# Mutating a nanobody against HypC

The starting design is a nanobody modelled on the hydrogenase assembly protein HypC, lying across several of its strands and the adjoining loops.

Target: MCLGIPVKVVEIKGKQGIGDIGGVRREVDLRFLEDVKVGDYVILHAGFAIQKLNEEEAKETLSFLEKMNM

Starting nanobody: QVQLQESGGGLVQAGGSLRLSCAASGYLASIPAVAWYRQAPGKEREFVAAITDIGITSYADSVKGRFTISRDNAKNTVYLQMNSLKPEDTAVYYCAAAYYEDGELIEYWGQGTQVTVSS

Modelled complex:
């Protein structure tokens, strides 16, 4: 099933971006997604952002991360 | 080294279906991303669909609900099932395998297969 890492997009330059999870920044390749905006959450796998999370999925991700004291 | 060979293209009427195949000469299961792109004459190449080694897929908005990407690691092949085809889907379709190594993108590209959708 999906085992990718949820990250928040904090910077975008063309098809490259920077994602954040728990204060850790990482490069994100956005070539497989359309209309990604700063503030969106995406699933990261092997350097590639693969799917956008909808609002409910993003809220669940944030709640889960808060419980893990990120 | 990975070599990719597309097949399954052809001429089809609007509303019809085609299945494209992308056969890999290397070990496909270790490649984290395989994608289909297309390029119509006089236009830039555009993303169509991608599938990861863990089965997660992504689609361009223009093909969602009509195209399905899949992979069969036993046959070392990635497929693109194209349904409800439209004249605007006419293009050369390419498959590409991609991964990052030491922060650099490594890509392998097929030679392309022509899809023509008549109205």
């Amino acid at each position: 099933m999906c085992l990718g890492i949820p990250v928040k997009v904090v910077e975008i330059k063309g098809k490259q971006g920077i994602g954040d999870i728990g204060g850790v920044r990482r490069e994100v390749d956005l070539r497989f997604l359309e209309d990604v905006k700063v503030g969106d959450y995406v699933i990261l796998h092997a350097g590639f952002a693969i799917q956008k999370l909808n609002e409910e999925e993003a809220k669940e991700t944030l709640s889960f991360l808060e419980k893990m004291n990120m | 080294q990975v070599q990719l060979q597309e097949s399954g293209g052809g001429l089809v009427q609007a509303g019809g279906s085609l299945r494209l195949s992308c056969a890999a000469s290397g070990y496909l299961a270790s490649i984290p991303a395989v994608a289909w792109y297309r390029q119509a004459p006089g236009k830039e190449r555009e993303f169509v669909a991608a599938i990861t080694d863990i089965g997660i897929t992504s689609y361009a908005d223009s093909v969602k609900g009509r195209f399905t990407i899949s992979r069969d690691n036993a046959k070392n092949t990635v497929y693109l099932q194209m349904n409800s085809l439209k004249p605007e889907d006419t293009a050369v379709y390419y498959c590409a395998a991609a991964y990052y190594e030491d922060g650099e993108l490594i890509e392998y590209w097929g030679q392309g297969t022509q899809v023509t959708v008549s109205s």

Every structure and effect here comes from computational prediction, not measurement. Numbering is sequential along each chain, with no antibody scheme applied.

The binder's A33, A35, F47 and A50 surround target F32, while its A33, A98, Y100 and L105 meet target F48. CDR2 runs over target H45, I50 and Q51, and in CDR3, E107 forms a salt bridge with target R31. Each mutant is made from the working design, the best so far, and judged against it.

## 1. I54T, S58W, L105I

Together, I54T, S58W and L105I are predicted to make a far poorer binder, with no reliable pose. The binder's S58 normally hydrogen-bonds to the backbone of target F32 and I50. Tryptophan may not fit there, though its effect is not isolated.

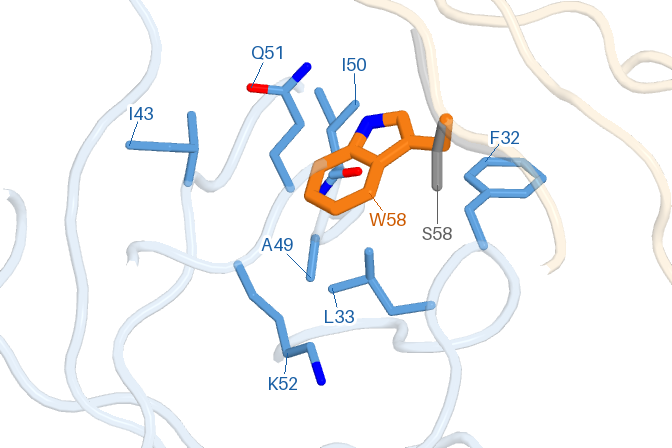
S58W overlaid on the earlier pose, with the old side chain gray, the new one orange and target residues, including F32 and I50, blue. Only one of the repeated predictions is pictured each time, with dashes for its possible hydrogen bonds; the text goes by what most predictions agree on, which may be fewer bonds.

## 2. A50V, D53P, L105P

With A50V, D53P and L105P, predicted affinity sinks far below that of the working design. No placement is convincing. Proline cannot reproduce D53's hydrogen bond to target H45, and the prolines may also distort CDR2 and CDR3.

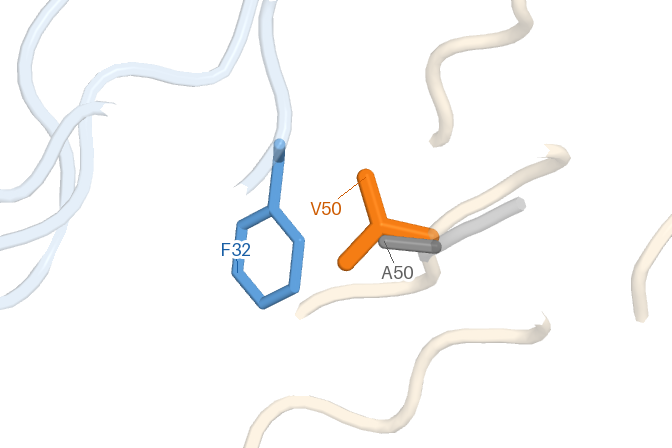
A50V beside target F32.

## 3. T52K

T52K makes modelled binding much weaker. Threonine rests against target H45 and I50, where a long, charged lysine is probably hard to accommodate, although the mutant's pose is too uncertain to show this.

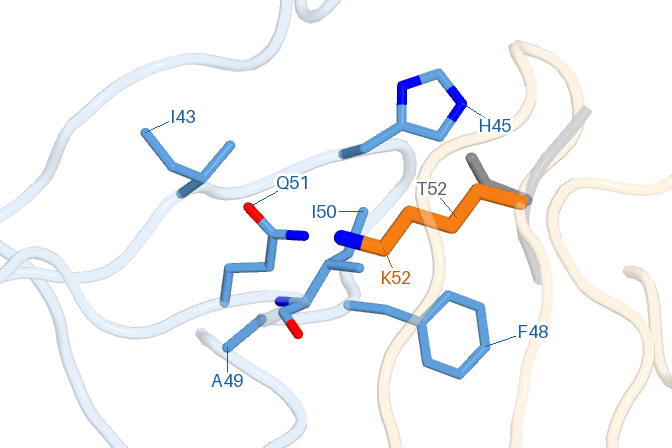
T52K overlaid on the earlier pose, near target H45 and I50.

## 4. A50R, S58I, Y100F

A50R, S58I and Y100F leave the predicted hold far looser, without a dependable pose. Arginine may crowd target F32, and the other mutations strip away hydroxyls at hydrogen-bonding positions, so any could be responsible.

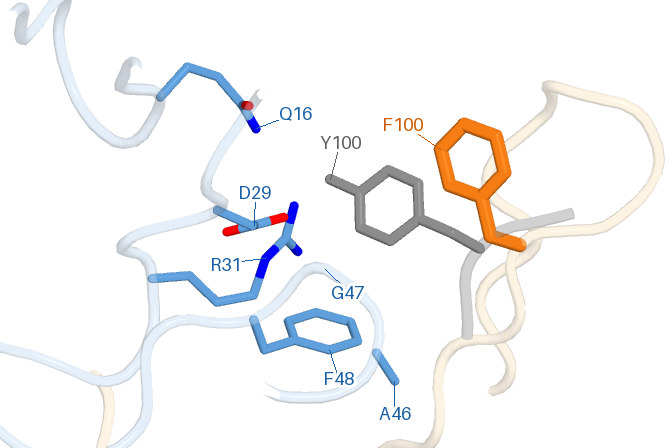
Y100F overlaid on the earlier pose, near target Q16, D29 and F48.

## 5. Y100D

Y100D is predicted to give a much poorer binder, whose placement is unclear. The tyrosine hydrogen-bonds to target Q16 and D29 and leans on target F48. Aspartate gives up the ring and may be repelled by that same D29.

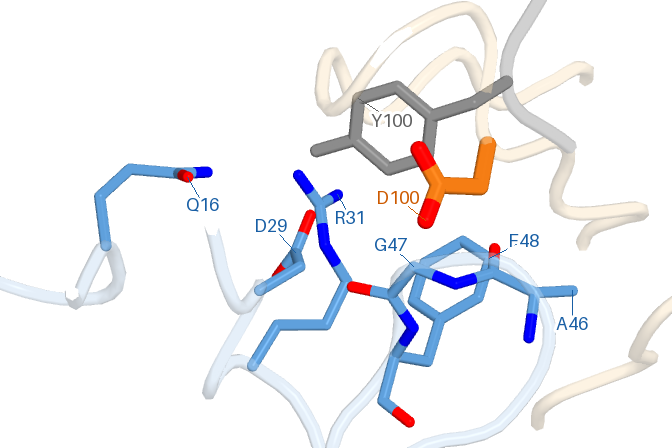
Y100D overlaid on the earlier pose, near target Q16, D29 and F48.

## 6. P32Y, A33M, D53Q

The computed affinity of the P32Y, A33M, D53Q mutant falls steeply, and no clear pose emerges. The binder's A33 sits against both target F32 and F48, so methionine may be too large, but the accompanying mutations could matter as much.

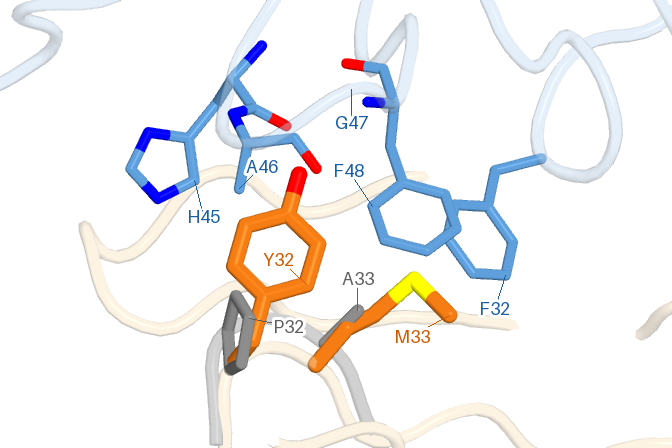
P32Y and A33M overlaid on the earlier pose, near target F32, A46 and F48.

## 7. P32K, T57L, L105Q

P32K, T57L and L105Q make predicted binding far weaker. Polar side chains replace the proline touching target A46 and the leucine touching target R31 and F48. Lost hydrophobic packing is plausible, but there is no trustworthy pose to inspect.

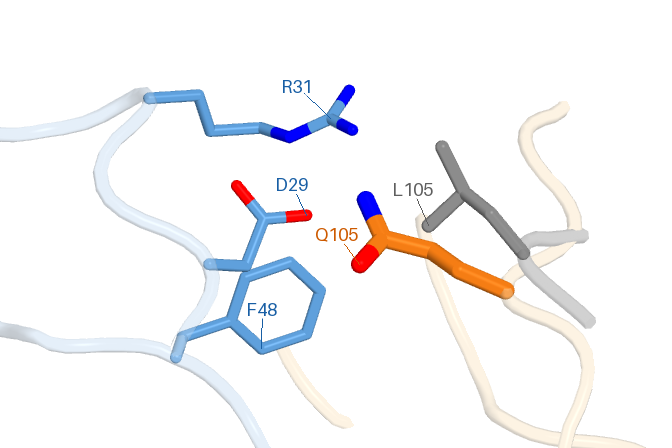
L105Q overlaid on the earlier pose, near target R31 and F48.

## 8. E107Y

E107Y greatly loosens the modelled grip and leaves the docking uncertain. Neutral tyrosine cannot replace glutamate's salt bridge to target R31, which suggests that this charge pair anchors CDR3.

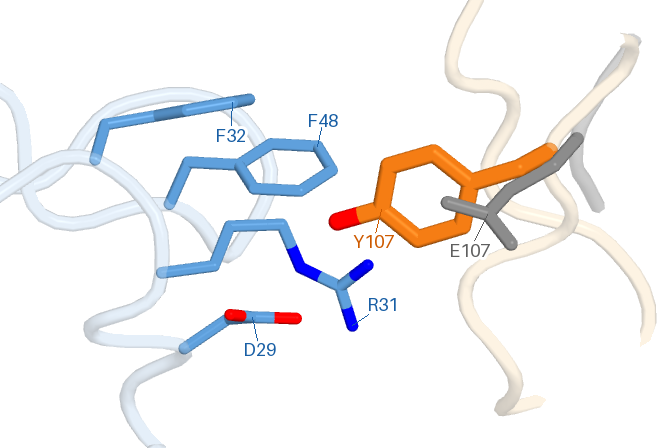
E107Y overlaid on the earlier pose, near target R31.

## 9. A50I, Y99W, Y100V

A50I, Y99W and Y100V are expected to yield a far poorer binder, with no settled pose. The binder's Y99 only grazes target F48, so likelier causes are crowding at target F32 and the loss of the binder's Y100 hydrogen bonds.

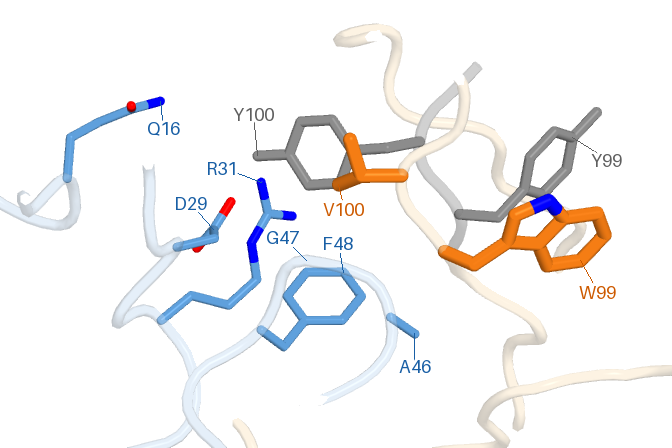
Y100V and Y99W near target Q16, D29 and F48.

## 10. I54S, I56F, S58L

Predicted affinity drops sharply with I54S, I56F and S58L, and the complex is poorly defined. Serine offers target H45 less surface, while the larger residues may crowd target I50. The start remains the working design.

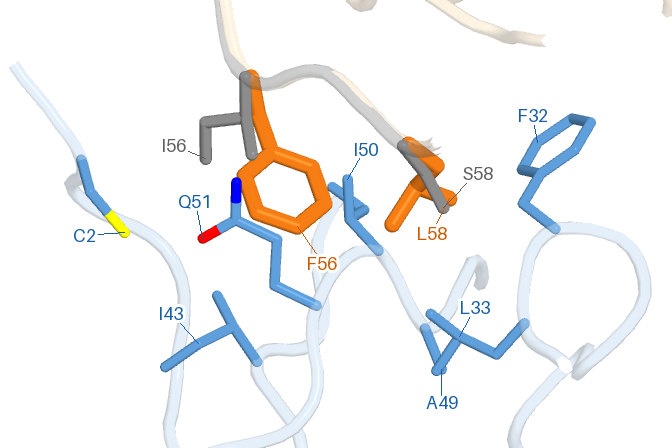
S58L and I56F overlaid on the earlier pose, near target F32, I50 and Q51.

## 11. I56L

I56L makes predicted binding much stronger. Isoleucine touches target C2, I50 and Q51, whereas leucine keeps only target I50, and the binder's I54 gains a contact with target L3. Moving the branch away from the backbone may let CDR2 settle better, though the contacts hardly explain so large a gain. I56L enters the working design.

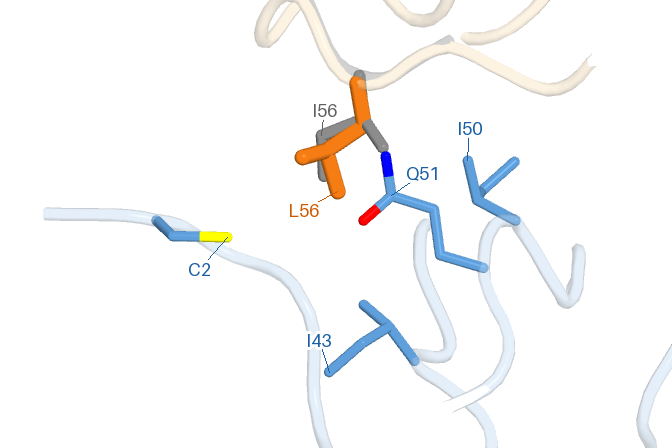
I56L near target C2, I50 and Q51.

## 12. A35M

A35M leaves the computed hold about as it was. Methionine still meets target F32, so there seems to be room, but the binder's I54, D61 and A98 lose interactions with target L3, E34 and F48, respectively. The working design keeps alanine.

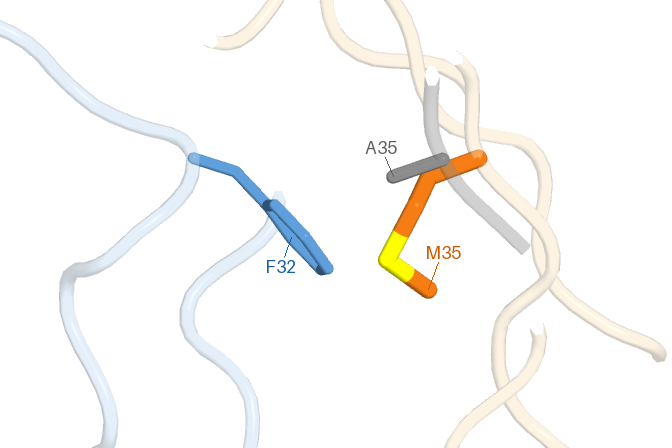
A35M beside target F32.

## 13. E107W

E107W is predicted to produce a far poorer binder that cannot be placed reliably. As with tyrosine, an aromatic ring replaces the acid paired with target R31, so lost charge, added bulk or both are the likely cause.

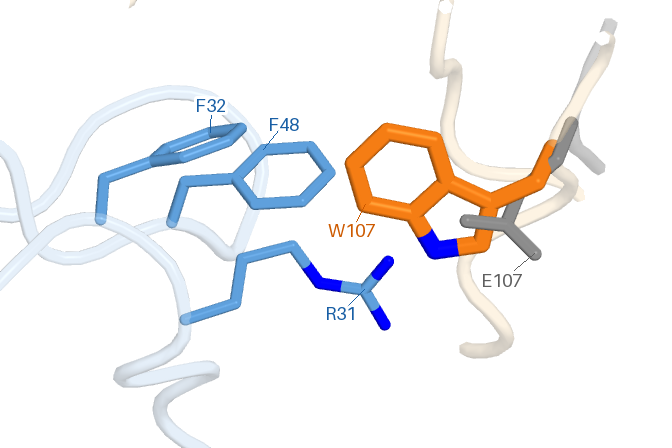
E107W overlaid on the earlier pose, near target R31.

## 14. I54T

The I54T mutant's expected affinity lies far below the working design's, and its pose is doubtful. Isoleucine here rests on target L3 and H45, a patch that the smaller, more polar threonine probably covers poorly.

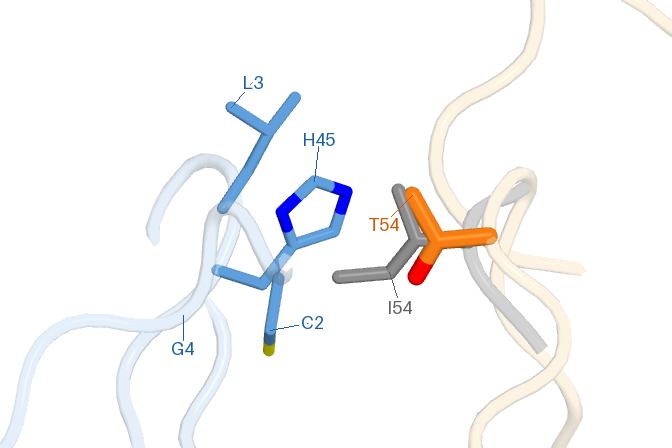
I54T overlaid on the earlier pose, near target L3 and H45.

## 15. L56G, A98I, Y100W

L56G, A98I and Y100W weaken modelled binding greatly. Tryptophan retains the hydrogen bond to target D29, and it and the new isoleucine both meet target F48, but glycine scarcely reaches target I50. The nanobody shifts, and its I54, T57 and L105 lose interactions with target L3, Q51 and F48, respectively. Removing the leucine may unseat CDR2, or the added bulk may displace CDR3.

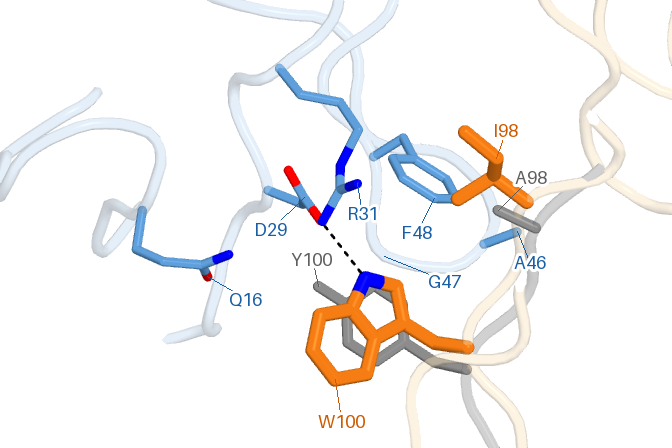
Y100W and A98I near target D29 and F48.

## 16. T52V, L105F, E107D

T52V, L105F and E107D leave the predicted hold tighter. Valine keeps the packing against target H45 and I50, and aspartate keeps the salt bridge to target R31. Phenylalanine leaves that arginine but reaches target Q16, D29 and G47 as well as F48.

The binder's Y100 switches its hydrogen bond from target D29 to E27, its P32 leaves target A46, and its S58 loses the bond to the target I50 backbone. The ring's broader coverage may outweigh those losses, but no mutation is tested alone. All three are carried forward.

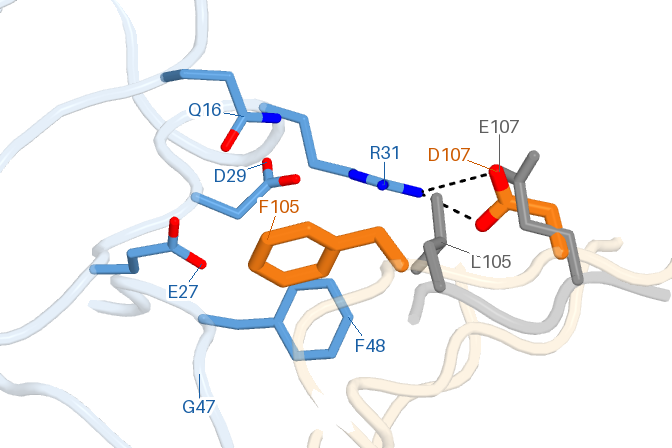
L105F and E107D near target Q16, D29, R31 and F48.

## 17. A98L

A98L is predicted to give a poorer binder than the new working design. Leucine touches target F32 as well as F48, and the binder's S58 regains its bond to the target I50 backbone. These contacts do not explain the decline, though strain from the larger side chain might.

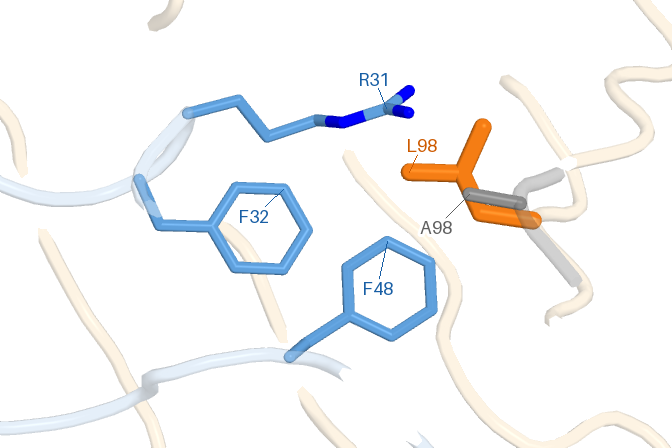
A98L near target F32 and F48.

## 18. F105Y

The F105Y mutant's predicted affinity stays roughly level. Tyrosine keeps the packing against target D29, G47 and F48, loses target Q16 and adds a hydrogen bond to the target G47 backbone. The trade appears even, and phenylalanine stays.

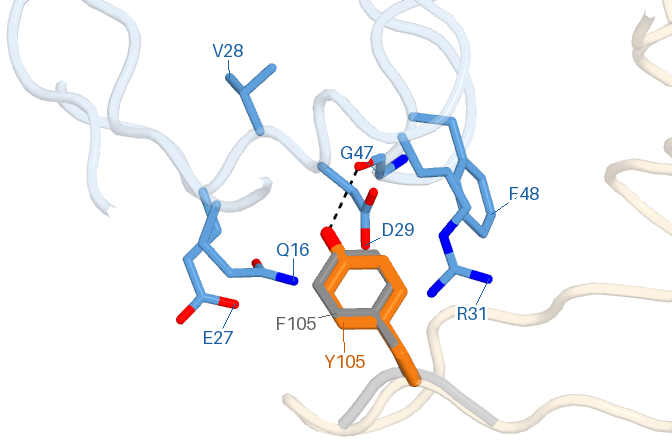
F105Y near target Q16, D29, G47 and F48.

## 19. A33W, T57M, Y100K

A33W, T57M and Y100K make computed binding far weaker, leaving no credible pose. Tryptophan may overfill the space beside target F32 and F48, while lysine removes the ring lying against target E27 and G47. The individual effects cannot be separated.

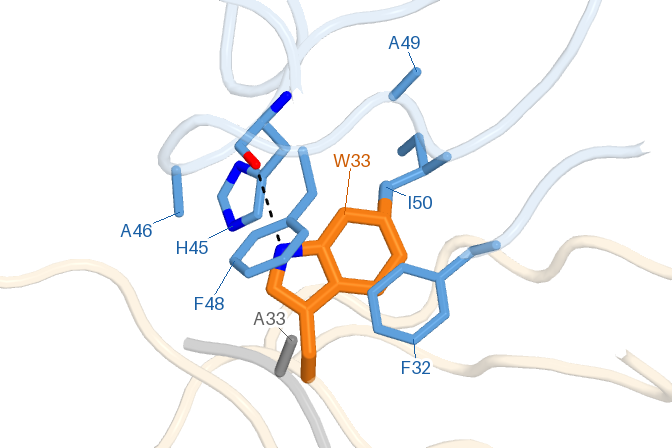
A33W near target F32 and F48.

## The best design and what the target favors

The best design comes from mutant 16 and carries T52V, I56L, L105F and E107D. It is predicted to bind far better than the start, with moderate confidence in the modelled interface.

Final nanobody: QVQLQESGGGLVQAGGSLRLSCAASGYLASIPAVAWYRQAPGKEREFVAAIVDIGLTSYADSVKGRFTISRDNAKNTVYLQMNSLKPEDTAVYYCAAAYYEDGEFIDYWGQGTQVTVSS

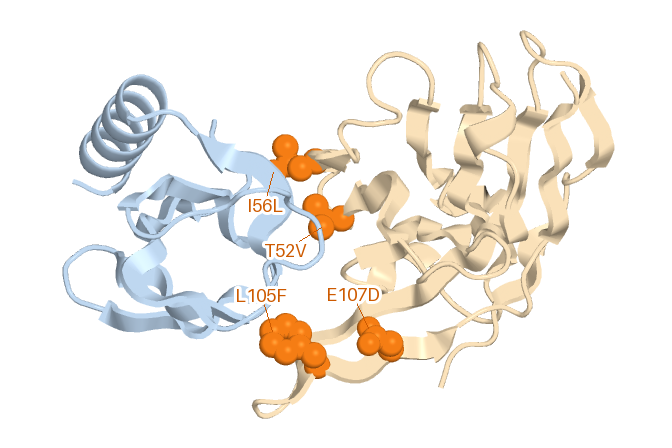
The final complex, with the target pale blue, the binder pale orange and side chains that differ from the start as orange spheres.

The predictions favor aliphatic side chains in CDR2: V52 against target H45 and I50, I54 against target L3 and H45, and especially L56 against target I50 and Q51. Lysine at binder position 52 and threonine at 54 are strongly disfavored. The binder's D53, T57 and S58 supply hydrogen bonds and seem worth keeping, although they are only mutated in combinations.

In CDR3, the predictions favor an acid at 107 to pair with target R31, and strongly disfavor an aromatic there. Binder position 100 suits tyrosine much better than aspartate, while 105 takes phenylalanine or tyrosine about equally.

Around target F32 and F48, the models favor keeping the binder's surface low. Binder position 35 tolerates methionine without benefit, but 98 prefers alanine to leucine. On the weaker evidence of combined mutations, larger side chains at binder positions 33 and 50, and new prolines in the contacting loops, are also best avoided.